Notes on a nanobody interface with an acyl carrier protein

The most distinctive residue at this site is a serine at the start of a helix, in the motif where acyl carrier proteins usually carry their phosphopantetheine arm. The target is an acyl carrier protein from Micromonospora, and the binder is a nanobody, a single antibody domain that makes contact mostly through three loops, CDR1, CDR2 and CDR3. All the structures and outcomes described here were computed, and none was measured.

Target sequence: MKEIVRGCMDSPSLDLQPDTDLWAAGITSMQVVRVMIAVEEEFEIELPEEVLTRETFTSVQAITQAVRELVAGESRVIGTSA

Starting nanobody sequence: QVQLVESGGGLVQAGGSLRLSCAASGFTAIVWRMEWYRQAPGKEREGVARIYSDGHGTRYADSVKGRFTISRDNAKNTVYLQMNSLKPEDTAVYYCNVRTWDPFDYSESYWGQGTQVTVSA

Computed backbone of the complex, before any changes:
Amino acid sequence: MKEIVRGCMDSPSLDLQPDTDLWAAGITSMQVVRVMIAVEEEFEIELPEEVLTRETFTSVQAITQAVRELVAGESRVIGTSA
Amino acid sequence: QVQLVESGGGLVQAGGSLRLSCAASGFTAIVWRMEWYRQAPGKEREGVARIYSDGHGTRYADSVKGRFTISRDNAKNTVYLQMNSLKPEDTAVYYCNVRTWDPFDYSESYWGQGTQVTVSA
């Protein structure tokens, strides 16, 4: 996830940590769009509208969590304990 | 005022070609994903083709790969679906879909009215 975000921001010298506030670091709306596209292509997923919020793109950690929940939900269709 | 106007549908014999158009206007948010979907009678709507606004990414349903091509004309703000080697199984209503991003915390999805494509044997 870090490498996708770093590439989309064109900021090779940015000290990008999992909790770095991307909006405070200067991520733009066009760069967020580039991240959305890269995530859909890399993980072969479709991001639902509910995930596409400013809060989701606040940090690498927030983006990673949203993707993990989508992948976990799909892979648990049969494995649900109910 | 957002508008998506589809055109180019019709009746064609198997092996023929059609070109669908989706003219888009009135968008103020960033358009990032444009798609064609189709729905045959008694079936669920399915994705056919996708193009991302960065111009690099396209995806196709396996059933249409090599026969259909999605493209866009930024000067006309129009998305196209070139359909070649059409089969009776391609018969459906085809829908244009556009997804936007607003920097103030929402994404929206917009649909056209649909255009009928009928492929006779």
């Amino acid at each position: 996830m870090k490498e996708i975000v770093r590439g989309c921001m064109d900021s090779p010298s940015l000290d990008l940590q999992p909790d770095t506030d991307l909006w405070a670091a200067g991520i733009t709306s066009m760069q967020v769009v580039r991240v959305m596209i890269a995530v859909e292509e890399e993980f072969e997923i479709e991001l639902p509208e509910e995930v596409l919020t400013r809060e989701t793109f606040t940090s690498v950690q927030a983006i990673t969590q949203a993707v993990r929940e989508l992948v976990a939900g799909e892979s648990r269709v049969i494995g649900t304990s109910a | 005022q957002v508008q998506l106007v589809e055109s180019g549908g019709g009746l064609v014999q198997a092996g023929g070609s059609l070109r669908l158009s989706c003219a888009a206007s009135g968008f103020t948010a960033i358009v990032w994903r444009m798609e064609w979907y189709r729905q045959a009678p008694g079936k669920e709507r399915e994705g056919v083709a996708r193009i991302y606004s960065d111009g690099h990414g396209t995806r196709y349903a396996d059933s249409v790969k090599g026969r259909f091509t999605i493209s866009r004309d930024n000067a006309k703000n129009t998305v196209y679906l070139q359909m070649n080697s059409l089969k009776p199984e391609d018969t459906a209503v085809y829908y244009c879909n556009v997804r936007t991003w607003d920097p103030f915390d929402y994404s929206e999805s917009y649909w056209g009215q649909g255009t009928q494509v009928t492929v006779s044997a």

Residues are numbered sequentially along each chain. The serine is the target's S29. Around it lay a greasy surface made by the target's W23, M30, V33, M36, I37 and L52, bordered by acids at E40, E41, E46 and E49, with a basic residue, R54, nearby. The starting nanobody met this surface with matching chemistry. Its I30 and W32 in CDR1 and its W101 in CDR3 covered the greasy part, while its R33 and R50 formed salt bridges with the target's E40. The binder's Y52, in CDR2, lay against I37, E40 and E41 and hydrogen-bonded to E40. Each variant below was compared with the best design so far, and its mutations were kept only if it ranked higher.

The first variant carried Y106G, in CDR3. It scored above the starting design and became the best design so far. The tyrosine had made only slight contact with the target's L52, and the glycine did no more. The gains appeared at the binder's W101, which now reached the target's W23 and hydrogen-bonded to the backbone of L52, though it lost its contact with T53. A likely reason is that a bulky ring was doing little at position 106, and that its removal gave the loop room to settle.

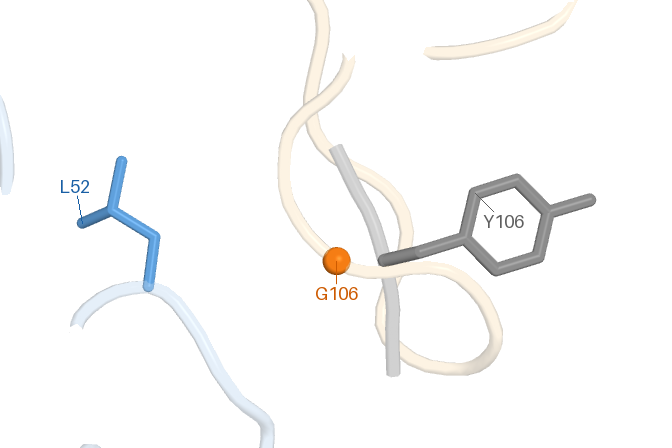
Close-up of Y106G, with the old side chain in gray, the new one in orange and the target's L52 in blue. Only one of the repeated predictions is pictured each time, with dashes for its possible hydrogen bonds; the text follows the consensus of the predictions, so the two can differ.

The next variant combined P103E and S109L, both in CDR3, and it was predicted to stabilize the complex relative to the best design so far. Both mutations were carried forward. P103 had only brushed the target's W23, S29 and R54. E103 lay against W23, hydrogen-bonded to S29 and formed a salt bridge with R54. At position 109, the serine's backbone hydrogen bond to E49 was gone, and the leucine showed no steady contact of its own. The pairing of an acid with the basic R54 is a plausible source of the gain, but the two mutations came together, so neither can be given the credit.

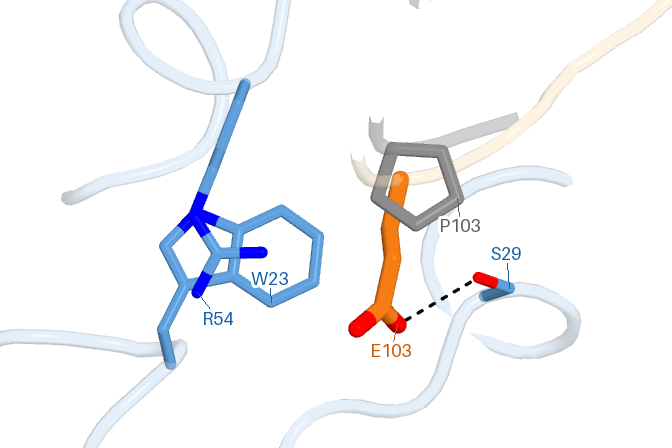
Close-up of P103E, with the target's W23, S29 and R54.

S107Y, also in CDR3, was tried on that design and ranked far lower, so S107 stayed. The serine had paired backbone to backbone with the target's L52 and rested against it. The tyrosine touched both E49 and L52, but the backbone pairing was no longer seen. Salt bridges from the binder's R50 to E40 and E46 disappeared as well. The simplest inference is that the larger side chain did not fit where the two backbones had met closely.

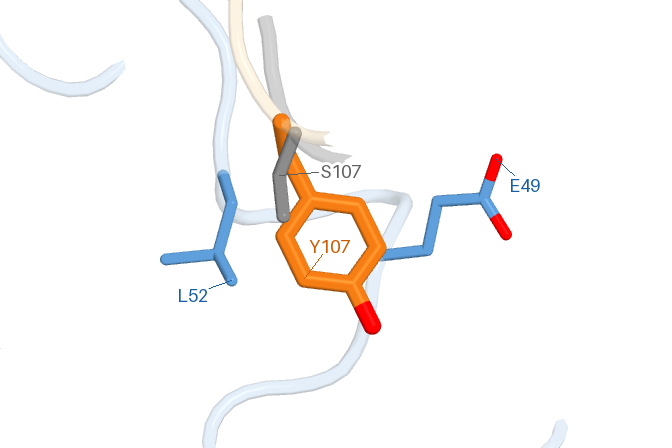
Close-up of S107Y, with the target's E49 and L52.

W101Y and E103L were then made together, and this variant scored far below the best design so far. W101 had covered a broad greasy patch of the target: W23, S29, V32, V33, M36, L52 and T53. Y101 kept only S29, V32, V33 and M36. L103 still touched W23 and S29, but without a charge it could not keep the salt bridge with R54. A smaller aromatic ring and a lost charge could each have hurt, and this variant does not separate them. Both original residues were kept.

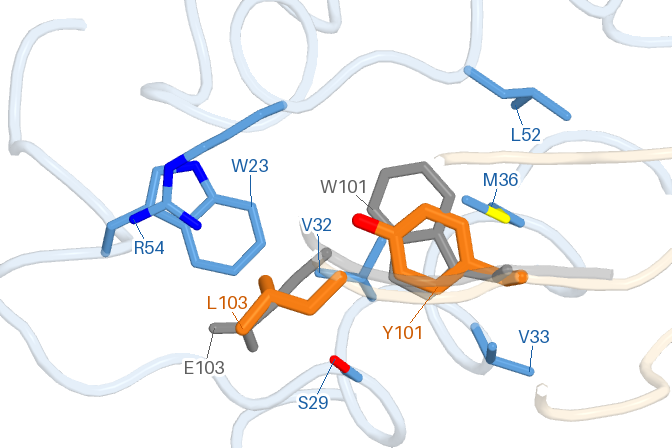
Close-up of W101Y and E103L, with the target's W23, S29, V32, V33, M36, L52 and R54.

R99M, near the start of CDR3, scored above the best design so far and was carried forward. R99 had formed a salt bridge with the target's E49 and touched L52. M99 gave up the salt bridge but stayed against both residues. Elsewhere, the side chain of the binder's R33 gained a hydrogen bond to the backbone of L47, W101 reached F57, and the backbone of E103 hydrogen-bonded to R54. The salt bridges from R50 to E40 and E46 were lost, yet the variant still ranked higher. Perhaps a flexible, uncharged side chain simply suited the greasy L52 better than an arginine did.

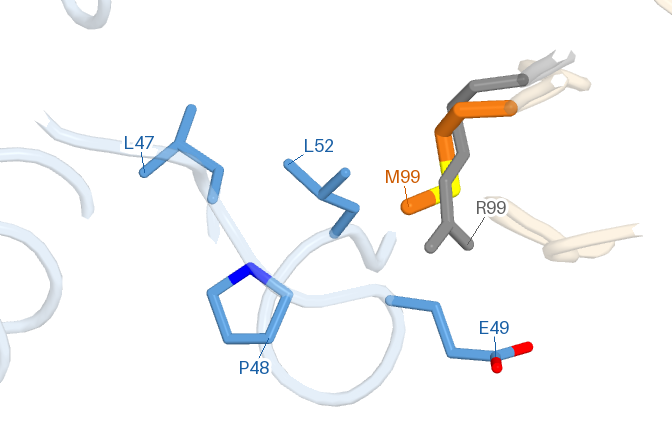
Close-up of R99M, with the target's L47, P48, E49 and L52.

Attention then moved to CDR2 with Y52G, which was predicted to destabilize the complex by a large margin. Y52 had lain against the target's I37, E40 and E41 and hydrogen-bonded to E40. G52 has no side chain to do any of this, and no steady contact remained. The binder's R50 regained its salt bridge with E40, but that did not make up for the loss. The tyrosine was kept.

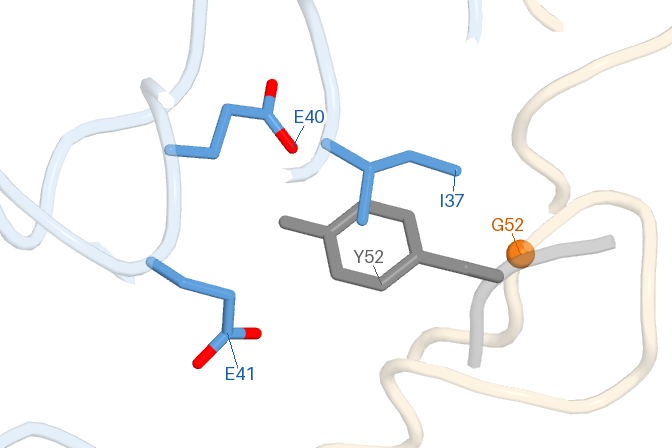
Close-up of Y52G, with the target's I37, E40 and E41.

E108Q, late in CDR3, ranked about level with the best design so far and was not adopted. Both the glutamate and the glutamine made only slight contact with the target's E49. Glutamine is close to glutamate in size but carries no charge, so the negative charge at position 108 seems to have mattered little in the prediction.

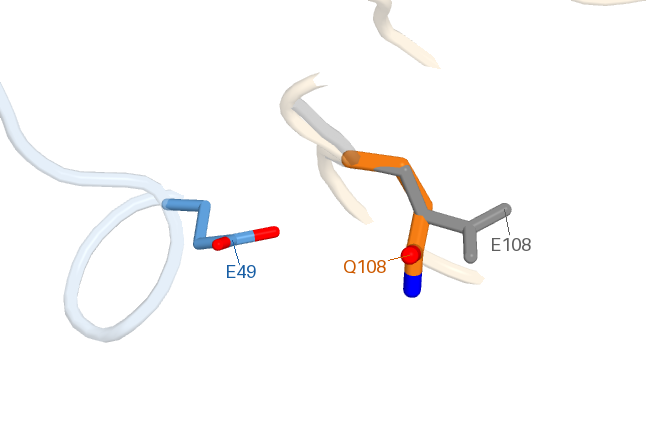
Close-up of E108Q, with the target's E49.

Position 52 came up again with Y52I, and this variant also ranked far below the best design so far. The isoleucine kept contact with the target's I37 but lost E40 and E41, along with the hydrogen bond to E40. The binder's R59 gained a salt bridge with E41, while the one between E103 and R54 was lost. It appears that a greasy side chain could satisfy I37 but not the acids beside it.

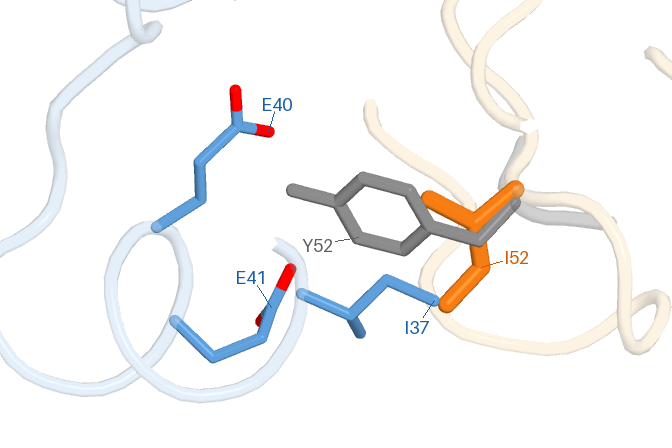
Close-up of Y52I, with the target's I37, E40 and E41.

The following variant joined S53Y in CDR2 with L109F in CDR3, and it scored far lower. S53 had only grazed the target's V33 and I37, whereas Y53 rested on M30. L109 by now had a backbone hydrogen bond to E49. F109 lay against E49 instead, and that bond was no longer seen. Both new rings made contact, so the contacts do not plainly explain so large a drop, and the two mutations cannot be told apart. S53 and L109 stayed.

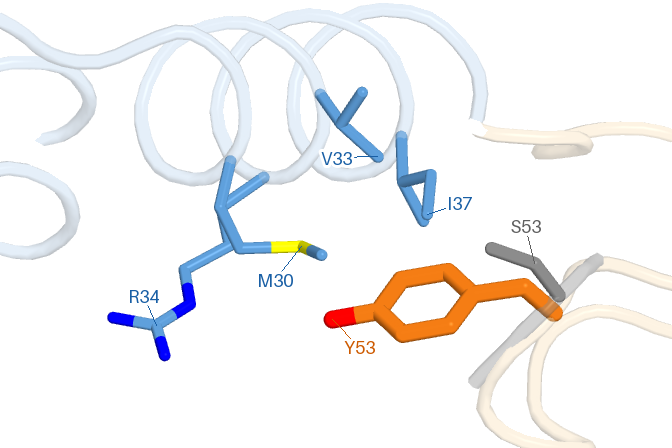
Close-up of S53Y, with the target's M30, V33, R34 and I37.

Y52L ranked lower than the best design so far, though not by the wide margin seen with glycine and isoleucine. The leucine touched the target's I37 and E41 but lost E40 and its hydrogen bond. It therefore kept somewhat more of the tyrosine's contact than isoleucine had, which may be why it was predicted to do less harm. Y52 was kept once more.

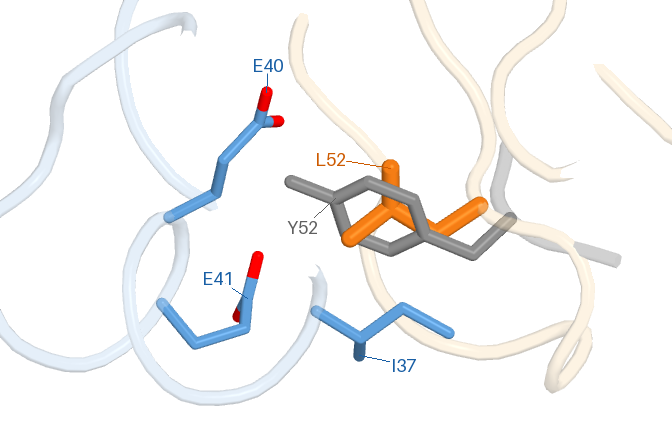
Close-up of Y52L, with the target's I37, E40 and E41.

W101S and S107Y were tested together, and the pair was predicted to destabilize the complex strongly. W101 had by then extended its greasy contact to F57, and S107 still paired with the backbone of L52. In the new model neither replacement could be placed reliably against the target. Serine is far too small and polar to replace tryptophan's greasy surface, but S107Y alone had already ranked far lower on an earlier design, so the share due to W101S is unknown. Neither mutation was kept.

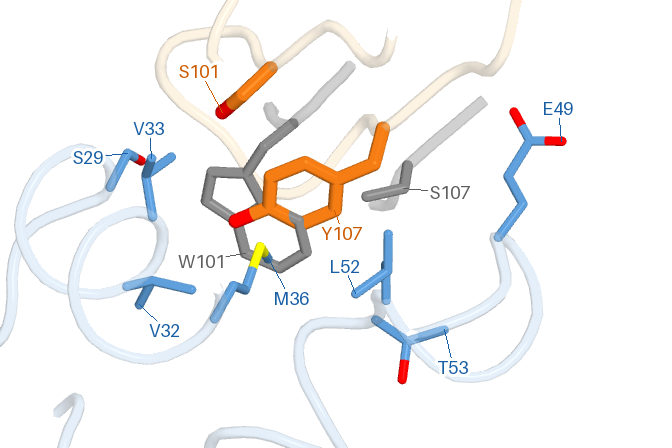
Close-up of W101S and S107Y, with the target's S29, V32, V33, M36, E49, L52 and T53.

Y52N scored far below the best design so far. Asparagine is polar and could in principle hydrogen-bond, yet the model showed it touching only the target's I37, with no bond to E40. It is also much smaller than tyrosine, and probably lacked the reach to cover the same ground. The design kept Y52.

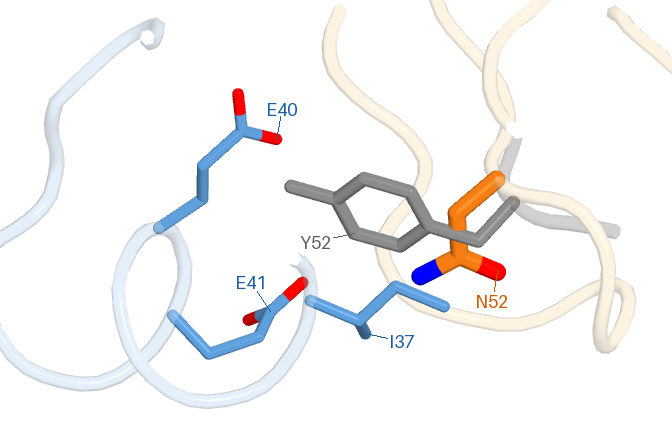
Close-up of Y52N, with the target's I37, E40 and E41.

With S107W, the variant again ranked far lower. The tryptophan rested on the target's E49 and L52, but the backbone pairing with L52 was lost, as it had been with tyrosine. The binder's R50 regained its salt bridges with E40 and E46, while R33 lost its hydrogen bond to the backbone of L47. Once more, the added bulk is the likeliest culprit. S107 remained.

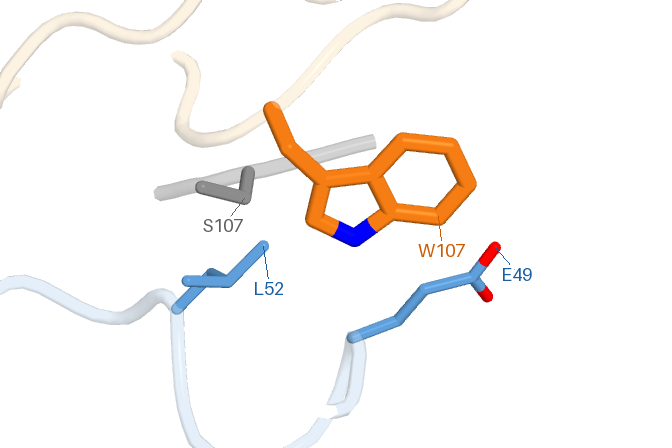
Close-up of S107W, with the target's E49 and L52.

G106V put a side chain back at position 106, and it scored below the best design so far. The glycine had made slight contact with the target's L52 and T53, and the valine made no steady contact at all. The binder's W101 lost W23 and F57, and I30 lost S29, even as R50 recovered salt bridges with E40 and E46. This fits the idea that side-chain bulk here disturbs the loop that carries W101. G106 was kept.

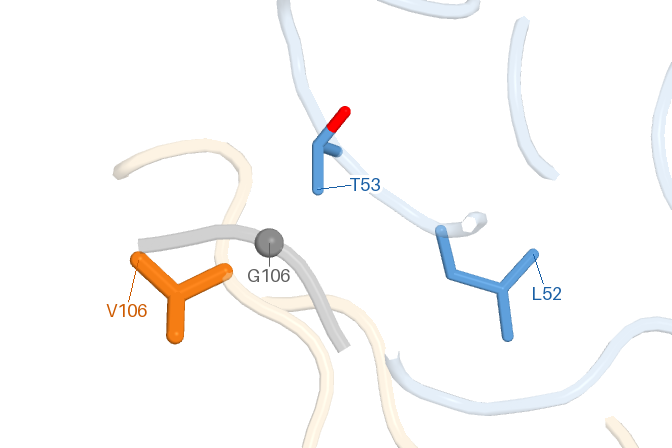
Close-up of G106V, with the target's L52 and T53.

I30K in CDR1 and V48Y in the framework were made together, and the variant ranked far lower. I30 had rested on the target's S29, M30 and V33, while K30 made only slight contact with M30 and V33. V48 had little contact to lose, and Y48 had none that was steady. A charged lysine is a poor match for a greasy patch, which may explain the drop, but V48Y was not tested alone. Both original residues stayed.

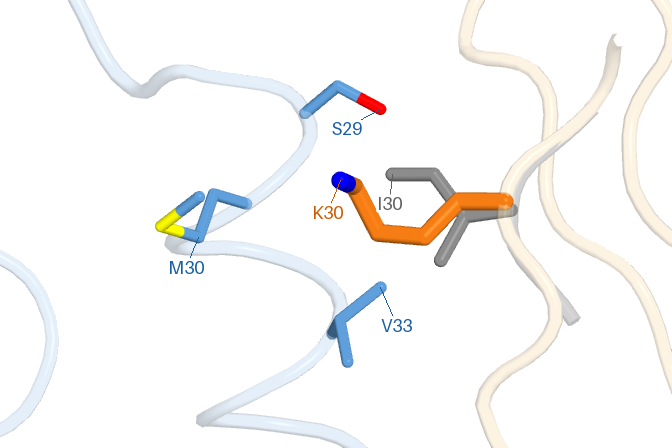
Close-up of I30K, with the target's S29, M30 and V33.

E108W was predicted to destabilize the complex by a large margin. The tryptophan, like the glutamate, made only slight contact with the target's E49. The one other change seen was the loss of the backbone hydrogen bond from the binder's E103 to R54. These contacts do not account for the size of the drop, although a much larger side chain may have upset the loop. E108 was kept.

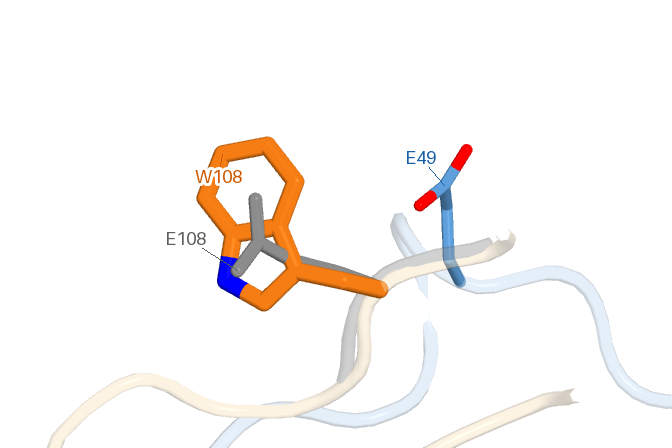
Close-up of E108W, with the target's E49.

M99K returned a positive charge to position 99, and it ranked lower than the best design so far. The lysine hydrogen-bonded through its side chain to the backbone of the target's L47 and stayed against E49, but it lost L52. R33 gave up its own hydrogen bond to the backbone of L47. Losing the greasy contact with L52 probably cost more than the new bond returned. M99 stayed.

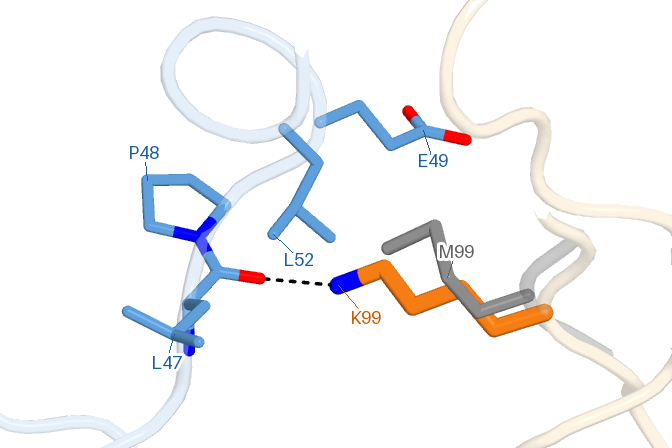
Close-up of M99K, with the target's L47, P48, E49 and L52.

E108P scored below the best design so far, though not as far below as the tryptophan at the same position. Contact with the target's E49 was slight before and after. R33 lost its hydrogen bond to the backbone of L47, and the backbone of E103 lost its bond to R54. Proline restricts the backbone, so it may have shifted the loop, but the contacts alone do not settle the matter. E108 was retained.

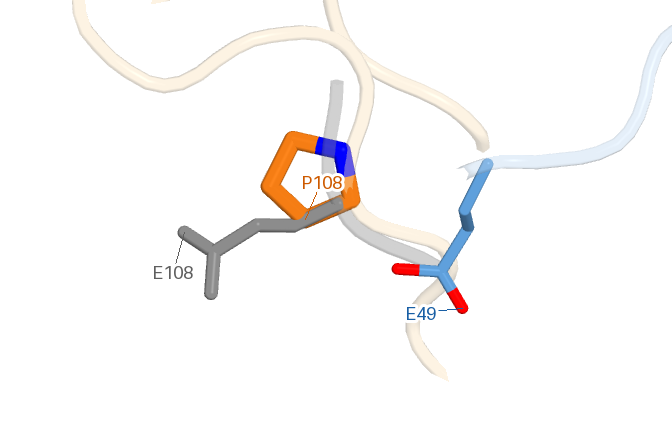
Close-up of E108P, with the target's E49.

The overall best was therefore the design carrying Y106G, P103E, S109L and R99M, and it was predicted to be far better than the starting nanobody. Its modelled interface was only moderately confident, so the individual contacts deserve some caution.

Final nanobody sequence: QVQLVESGGGLVQAGGSLRLSCAASGFTAIVWRMEWYRQAPGKEREGVARIYSDGHGTRYADSVKGRFTISRDNAKNTVYLQMNSLKPEDTAVYYCNVMTWDEFDGSELYWGQGTQVTVSA

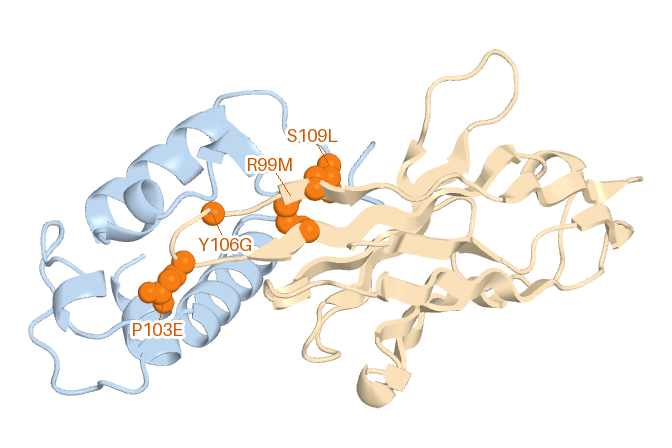
The whole final complex, with the target in pale blue, the binder in pale orange and the side chains that differ from the start as orange spheres.

What, then, does this target want from a binder? The predictions most clearly favor a tyrosine at binder position 52, where it can both cover I37 and hydrogen-bond to E40. Glycine, isoleucine, leucine and asparagine all ranked lower there. They also favor a small serine at 107, beside the backbone of L52, and a glycine at 106, since bulk at either position scored lower. At 99 they favor a flexible, uncharged side chain such as methionine against L52, over arginine or lysine.

Other lessons are less certain. A broad tryptophan at 101 appears to suit the greasy patch from W23 to F57, and a greasy residue at 30 appears to suit M30 and V33, but neither was tested by a mutation on its own. An acid at 103 is well matched to R54, though it arrived together with S109L. Position 108 accepted glutamine with little change, while tryptophan and proline there ranked lower. Overall, the predictions advise against putting a charge where the target is greasy, adding bulk where the backbones meet, or counting on a regained salt bridge to make up for lost contact elsewhere.